Nanobody design against a bacterial cupin protein

The target was a bacterial cupin domain-containing protein, or possibly one domain of it. The site lay along a strand and loop near its N-terminus, together with a stretch near its C-terminus.

Target sequence: MTLGRTIIRPGKRSPRHRHNTCEEVLYVLRGRVRHSVGEESVVLESGDTLTITAGVFHNAANIGHEDADVIVAYSTGQRDFELEQP

Starting nanobody sequence: QVQLQESGGGLVQAGGSLRLSCAASGSIFGIYLMGWYRQAPGKEREFVAGIIFGDIPLYADSVKGRFTISRDNAKNTVYLQMNSLKPEDTAVYYCAVDLHDDGWTDNGFTTDLDYWGQGTQVTVSS

Modelled complex:
């Protein structure tokens, strides 16, 4: 298991990527994000969660006015990382 | 506040090797990305290599297979082993740190990072 915290500034985004070897669960501590999952997206706010299955491209875009502060958990201790567009 | 100290630059002939190091100090909790950018005369600063959260190395295409990034977590230090150096690798190499997961995009790495070192010159002669 891996547990982490990611922070995205207002108007910015993380890159589209995937993990082929693990699942990801996230919990929004603070902020408002549009999280892509494959070809779809969902808006998440404080207290919301999302599960992303292995092999699915995803990213988070901060659509709010404050830092987006997100707790992330991965089902492996050695996650892989593959950018959609290298 | 994070302070970055680069070392290891110098002059080397083509085909040679150099090892850069960057030690981070100060308020180092929450570092998401730590790595190297470079700037050649007359060009824009570009990403070279980095380590993101979880010890995942990332490389620019132009250095893949020649450069290796590693990290010593006990010393908060990253190393860039540069092998098979070419004249095109001549640049000032900057250590950079980002506390946020937004210093890079779907189409590349940005230069909008939180902290920068002073830079170390690498010169590769033909």
């Amino acid at each position: 298991m891996t547990l982490g915290r990611t922070i995205i500034r207002p108007g910015k985004r993380s890159p589209r990527h995937r993990h082929n070897t693990c699942e990801e669960v996230l919990y929004v501590l603070r902020g408002r994000v549009r999280h892509s999952v494959g070809e779809e997206s969902v808006v998440l706010e404080s207290g919301d969660t999302l599960t992303i299955t292995a092999g699915v491209f995803h990213n988070a875009a901060n659509i709010g006015h404050e830092d987006a502060d997100v707790i992330v958990a991965y089902s492996t201790g050695q996650r892989d990382f593959e950018l959609e567009q290298p | 506040q994070v302070q970055l100290q680069e070392s290891g630059g110098g002059l080397v002939q083509a085909g040679g090797s150099l090892r850069l190091s960057c030690a981070a100090s100060g308020s180092i909790f929450g570092i998401y990305l730590m790595g190297w950018y470079r700037q050649a005369p007359g060009k824009e600063r570009e990403f070279v290599a980095g380590i993101i959260f979880g010890d995942i190395p990332l490389y620019a295409d132009s250095v893949k297979g020649r450069f290796t990034i590693s990290r010593d977590n006990a010393k908060n230090t990253v190393y860039l082993q540069m092998n098979s150096l070419k004249p095109e690798d001549t640049a000032v190499y900057y250590c950079a740190v980002d506390l946020h997961d937004d210093g890079w995009t779907d189409n590349g790495f940005t230069t909008d990072l939180d902290y920068w070192g002073q830079g170390t010159q690498v010169t590769v002669s033909s």

Numbering runs sequentially along each chain and follows no antibody scheme. All structures and changes in binding were computed, and none was checked by experiment.

At the start, the binder's CDR3 lay along target Thr6 to Arg9, with Asp98, Asp102 and Asp114 forming salt bridges to Arg9. CDR3 Trp104 rested on target Pro15, Phe81 and Leu83, and CDR2 also reached Phe81. Each trial edited the best design so far, called the parent.

The first trial made I31M in CDR1, and its predicted effect on binding was negative. Binder Ile31 had no steady contact with the target, yet the methionine variant could not be placed with confidence. The contacts did not explain the loss.

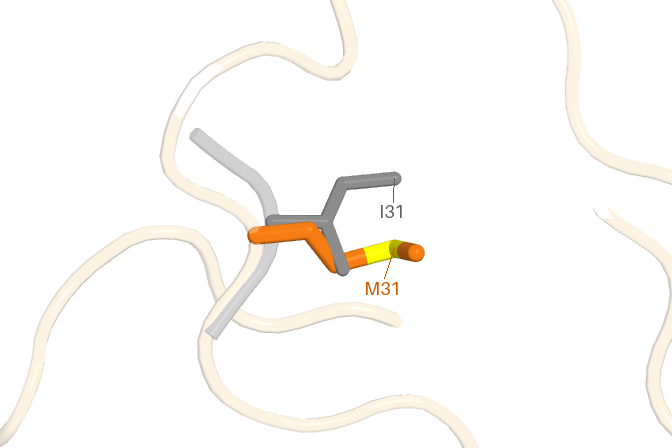
I31M, with no target residue near enough to draw; close-ups show old side chains in gray, new ones in orange and target residues in blue. In every panel, a dashed line is a polar contact in that particular model; a bond that most other predictions lack is treated as absent in the text.

The next trial combined I52T, F53K and L58G in CDR2, and the modelled hold on the target was far looser than the parent's. Binder Ile52 had packed on target Phe81, which Leu58 only grazed, and Phe53 had lain against Thr2, Gly4 and Arg79. No reliable pose emerged. Stripping so much hydrophobic surface from one loop may have been responsible, though no edit could be singled out.

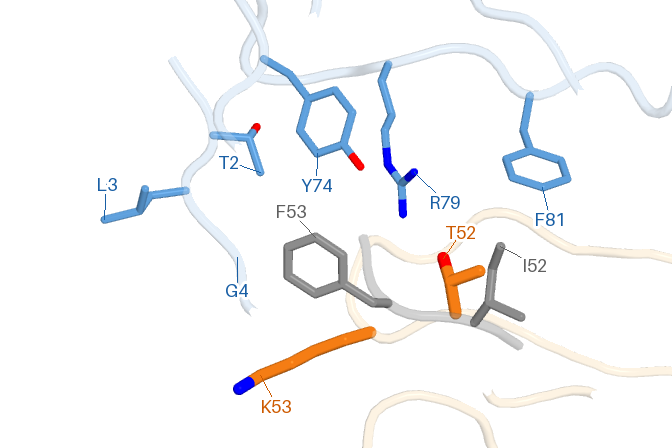
F53K and I52T laid onto the parent's pose, near target Gly4, Arg79 and Phe81.

With F53R in CDR2 and D101N and D106W in CDR3, predicted binding dropped sharply. Binder Phe53 gave way to a positive charge beside target Arg79, Asp101 lost its charge where it packed on Thr6 and paired backbones with Ile7, and the peripheral Asp106 became bulky. The variant's position was uncertain, and any of these edits could have contributed.

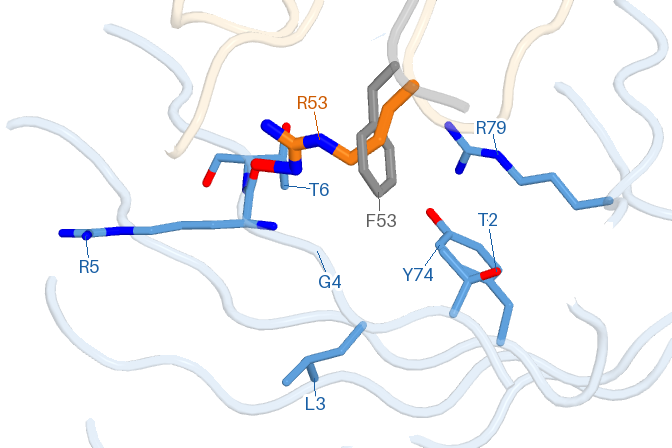
F53R near target Thr2, Gly4 and Arg79.

Together, I52N and I56L in CDR2 and T105I in CDR3 tended to worsen computed binding and left no dependable pose. Binder Ile52 and Ile56 had both packed on target Phe81, Ile56 also met Arg79, and Thr105 only brushed Pro15. A polar asparagine plausibly suited the phenyl ring poorly, but it was not tested alone.

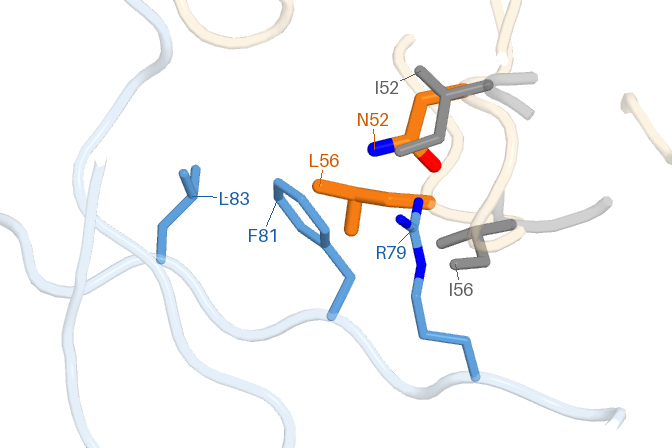
I56L and I52N near target Arg79, Phe81 and Leu83.

Under Y32K in CDR1 with G103F and T110R in CDR3, predicted affinity moved upward, and this variant became the parent. Binder Tyr32 had hardly reached target Thr6, whereas Lys32 hydrogen-bonded to the backbone of Arg5. Phe103, like the glycine, made no steady contact. Arg110 gained packing on target Lys12, though its positive charge sat close to both Lys12 and Arg9.

Elsewhere, binder His100 gained hydrogen bonds to target Arg9 and Asp67, the Asp101 side chain gained one to the Ile7 backbone, and Asp112 lost its salt bridge to Lys12. The added hydrogen bonding may have outweighed the costs, but the credit belonged to the edits as a set.

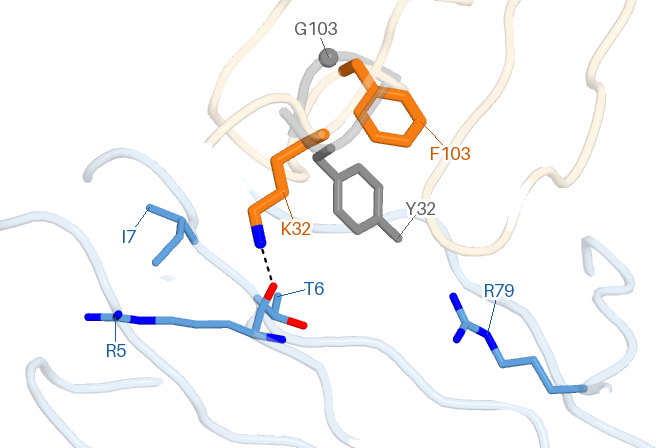
Y32K and G103F with target Arg5, Thr6, Ile7 and Arg79.

The predicted effect of D102N, T105Y and D114S, all in CDR3, was strongly negative. Binder Asp102 and Asp114 had each formed a salt bridge with target Arg9, while Thr105 had no lasting contact. The variant could not be positioned reliably. Neutralizing both aspartates was a likely cause, although the tyrosine could not be excluded.

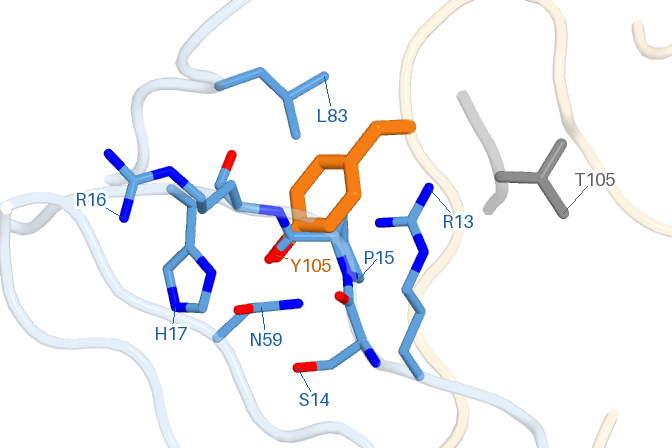
T105Y laid onto the parent's pose, near target Arg13, Pro15 and Arg16.

Judged against the parent, the D101L variant had a far looser modelled hold and no settled pose. Binder Asp101 had packed on target Thr6 and bonded to the backbone of Ile7 through both its own backbone and its side chain. Leucine cannot make the side-chain bond, which suggested that this short polar group helped fix CDR3 against the strand.

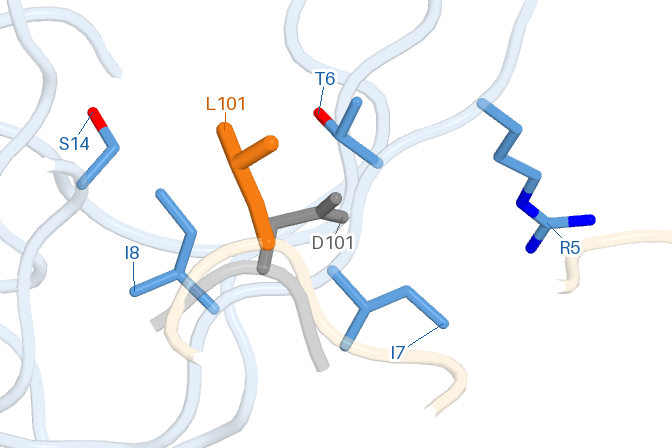
D101L beside target Thr6, Ile7 and Ile8.

When K32E, H100W and D101W were tried together, binding fell steeply in the model, and the pose became unclear. Binder Lys32 had bonded to the target's Arg5 backbone, His100 to Arg9 and Asp67, and Asp101 to Ile7. Glutamate cannot donate a hydrogen bond as lysine does, and the tryptophans may have crowded the strand, but their shares could not be separated.

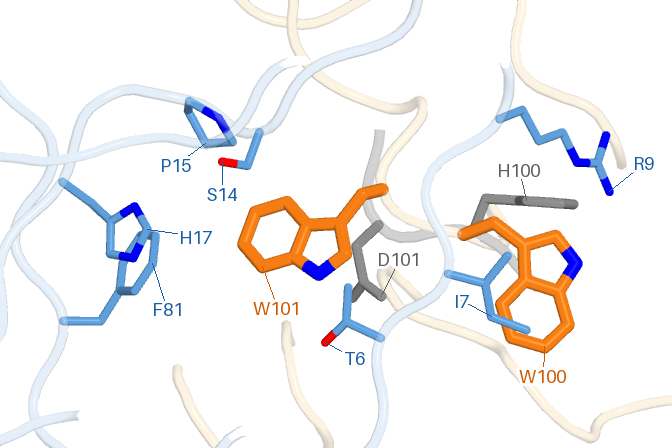
D101W and H100W near target Thr6, Ile7, Arg9 and Pro15.

D114G, on its own, tended to worsen predicted binding greatly. Binder Asp114 had touched the target only through its salt bridge to Arg9, and without it no convincing pose was found. Glycine removes the charge and also loosens the backbone, so either effect might have mattered.

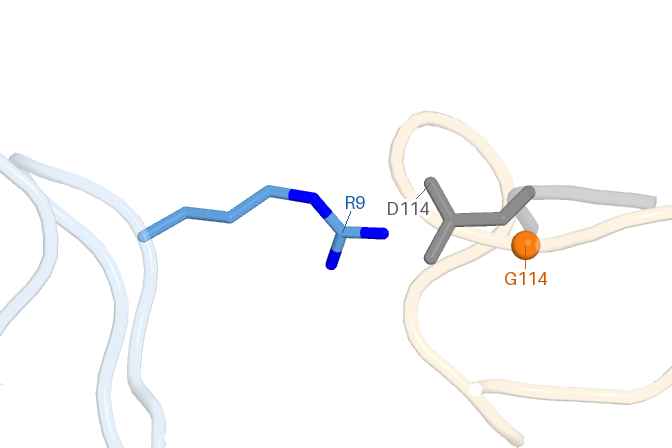
D114G laid onto the parent's pose, with target Arg9.

Under D114V, computed affinity moved far downward, again without a trustworthy pose. Valine keeps the backbone more restrained than glycine but cannot pair with target Arg9 either. With the earlier serine variant, this pointed to the missing negative charge at binder position 114 as the common problem.

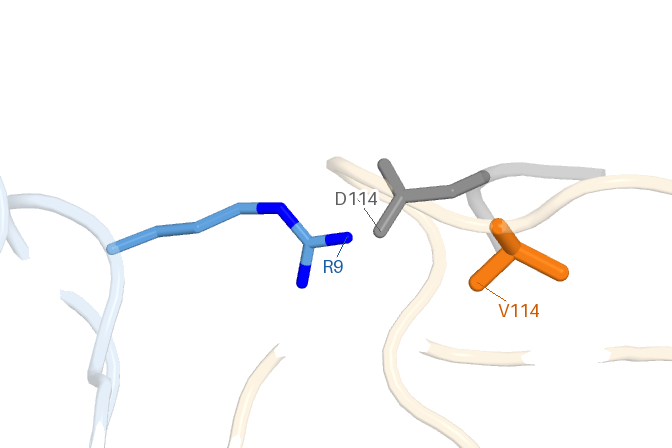
D114V laid onto the parent's pose, with target Arg9.

The combination of I56Y, L99T and D102L had a strongly negative predicted effect. Binder Ile56 had packed on target Phe81, and Leu99 had only skimmed Ile7. Asp102 had done more, packing on Ile8, Arg9 and Lys12 and holding Arg9 by a salt bridge and a hydrogen bond to its backbone. The variant's placement was doubtful. Losing that aspartate seemed the likeliest cause, though this trial did not isolate it.

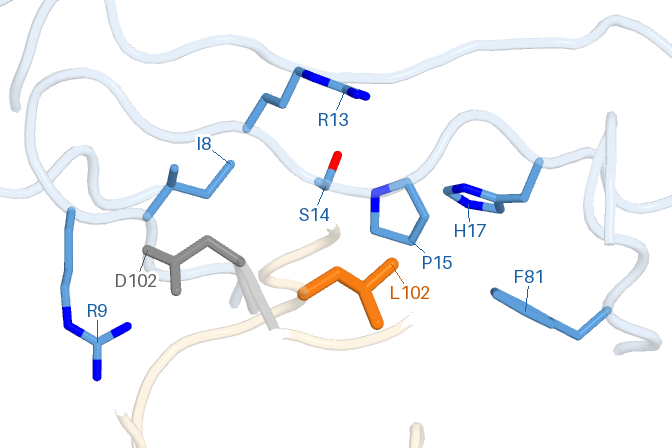
D102L laid onto the parent's pose, near target Ile8, Arg9 and Ser14.

The T105D variant's modelled hold was firmer than the parent's, and the edit was carried forward. Binder Thr105 had made no steady contact, whereas Asp105 packed on target Arg13. No salt bridge was seen, but an added negative charge plausibly suited a surface bearing Arg9, Lys12 and Arg13.

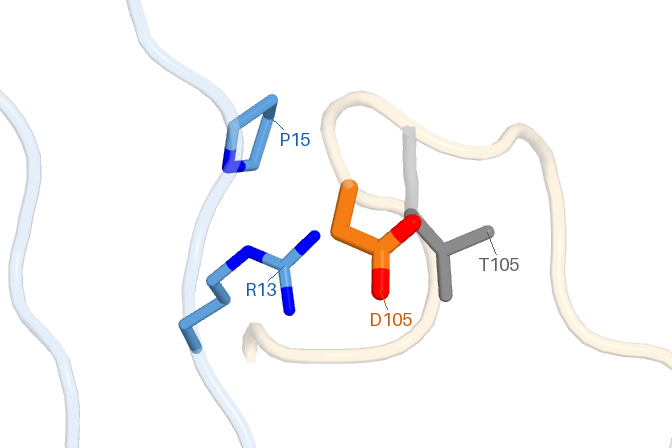
T105D beside target Arg13 and Pro15.

Next came D106W, and predicted binding dropped sharply. Binder Asp106 had only lightly touched target Arg13, Pro15 and Arg16, while Trp106 packed on Arg13. The added contact evidently did not pay, perhaps because a negative charge near those arginines was worth more than a large ring.

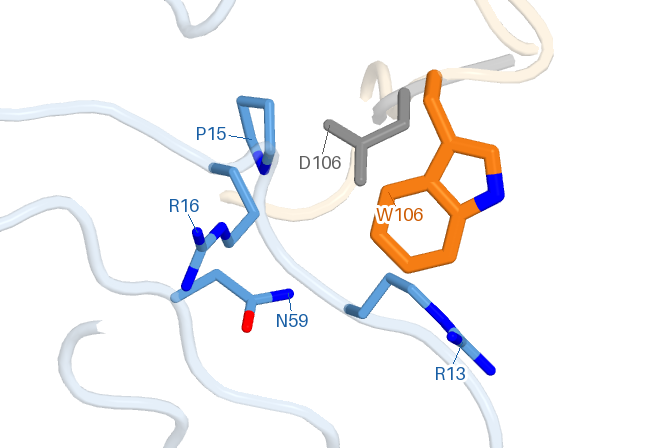
D106W near target Arg13, Pro15 and Arg16.

K32I in CDR1 tended to make computed binding much worse, and no clear pose remained. Binder Lys32 had reached the backbone of target Arg5 with a hydrogen bond that isoleucine cannot supply. As the glutamate tried earlier also lacked a donor, a long donor side chain appeared to matter here.

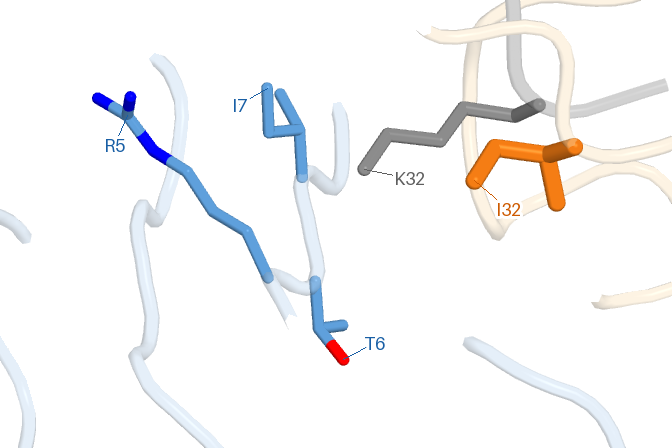
K32I near target Arg5, Thr6 and Ile7.

Under D102I, predicted affinity moved far downward and the pose was unresolved. Isoleucine could offer packing to target Ile8, but neither the salt bridge to Arg9 nor the hydrogen bond to its backbone. This single edit agreed with the earlier asparagine and leucine variants in suggesting that binder position 102 needed its carboxylate.

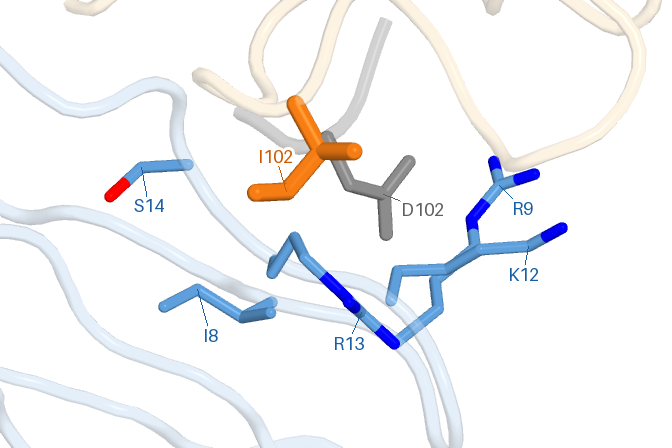
D102I among target Ile8, Arg9 and Lys12.

The predicted effect of F53W in CDR2 was positive, and the variant became the parent. Binder Phe53 had by then packed only on target Arg79, whereas Trp53 lay against Pro15, His17, Phe81 and Leu83. Around it, binder Ile52 moved from Phe81 to Leu83, Ile56 also reached Leu83, and Phe103 met Pro15. The larger ring seemed to fill this mostly nonpolar patch and settle its neighbours against it.

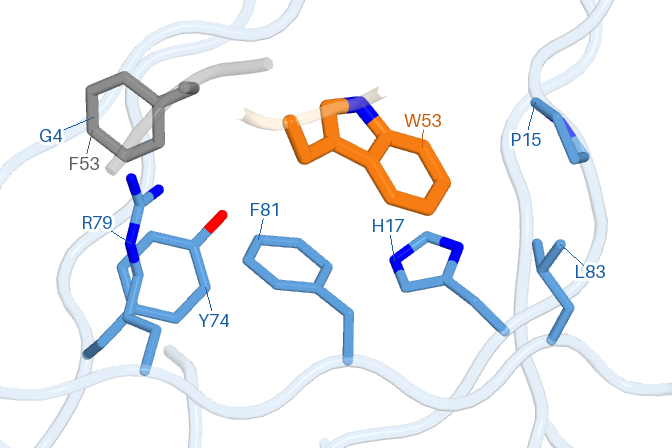
F53W with target Pro15, His17, Arg79, Phe81 and Leu83.

With D98N, L99M and D101E in CDR3, the modelled hold was far looser than the parent's. Binder Asn98 scarcely reached target Arg9, where Asp98 had formed a salt bridge, and Met99 lost the faint touch on Ile7. Glu101 kept the packing on Thr6 and the backbone pairing with Ile7, but not the side-chain hydrogen bond. Binder Trp53 also left Pro15 and Leu83, while Ile52 shifted from Leu83 to Phe81 and Leu58 joined it there. The loss could not be assigned to one edit.

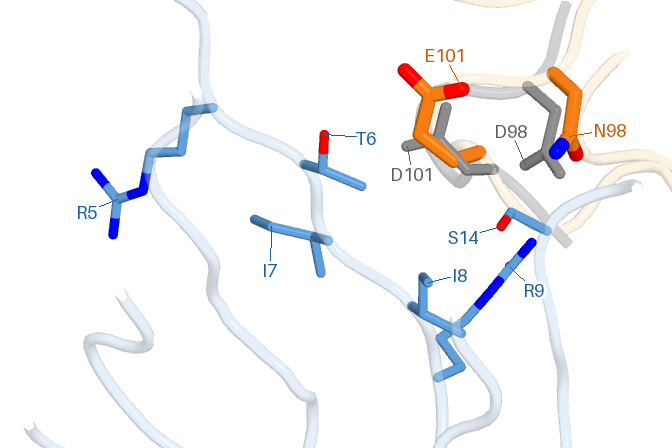
D101E and D98N near target Thr6, Ile7 and Arg9.

D101Y was tried alone, and binding fell steeply in the model. Binder Tyr101 kept the backbone pairing with target Ile7 and packed on Ile8 and Ser14 as well as Thr6, but lost the side-chain bond to Ile7. Binder Ile52, Trp53 and Ile56 all came away from Leu83, although Trp53 gained a backbone hydrogen bond to Arg79. The bulky ring may have shifted the whole binder, and its extra packing did not compensate.

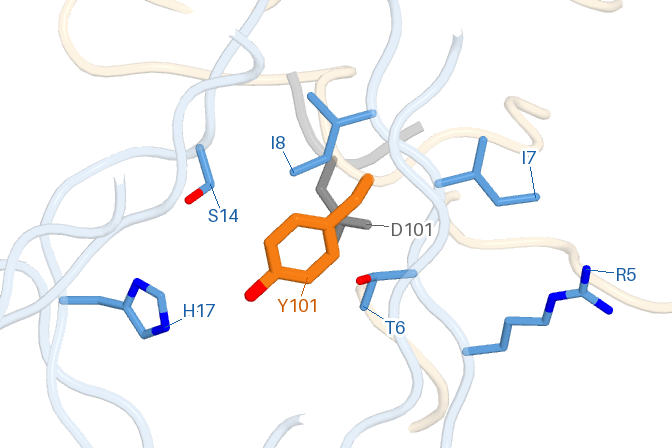
D101Y near target Thr6, Ile7, Ile8 and Ser14.

H100V tended to leave predicted binding unchanged, and the parent was kept. Binder Val100 still packed on target Ile7 but gave up the histidine's contacts with Arg9 and Asp67. Binder Asp112 formed a salt bridge to Arg9 as Asp98 lost its own, and Arg110 drew away from Lys12. These exchanges may have cancelled, suggesting that the histidine's hydrogen bonds were dispensable.

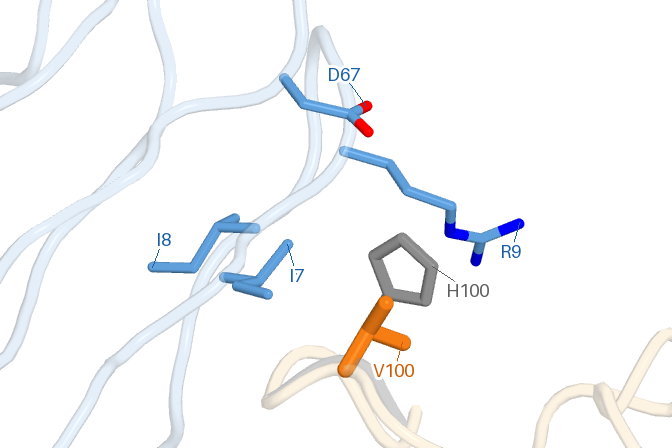
H100V near target Ile7, Arg9 and Asp67.

The best design carried Y32K, F53W, G103F, T105D and T110R. It was predicted to bind far better than the start, with a confidently modelled interface. In that model, binder Asp106 formed a salt bridge to target Arg13, while Asp105 was no longer among the steady contacts.

Final sequence: QVQLQESGGGLVQAGGSLRLSCAASGSIFGIKLMGWYRQAPGKEREFVAGIIWGDIPLYADSVKGRFTISRDNAKNTVYLQMNSLKPEDTAVYYCAVDLHDDFWDDNGFRTDLDYWGQGTQVTVSS

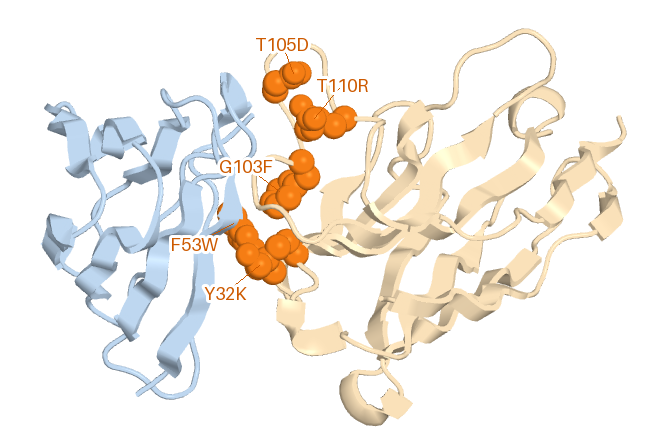
The final complex, with the target in pale blue, the binder in pale orange and side chains that differ from the start as orange spheres.

Overall, the predictions favored an acidic CDR3 around target Arg9, above all binder Asp102 and Asp114, with Asp98 or Asp112 able to supply a further salt bridge. They favored aspartates at 105 and 106 near target Arg13 as well. Along the target strand, they preferred aspartate at binder position 101, bonded to the Ile7 backbone, and lysine at 32, reaching the Arg5 backbone, while position 100 accepted histidine or valine. The patch of target Pro15, His17, Phe81 and Leu83 was best met by tryptophan at binder position 53, supported by Ile52, Ile56, Phe103 and Trp104. The changes to avoid, on these predictions, were removing the charge at 102 or 114, putting hydrophobic or bulky residues at 101 or 106, and replacing Lys32 with a side chain that cannot donate a hydrogen bond. Polar replacements in the CDR2 packing face also looked unfavorable, although they were only tried alongside other edits.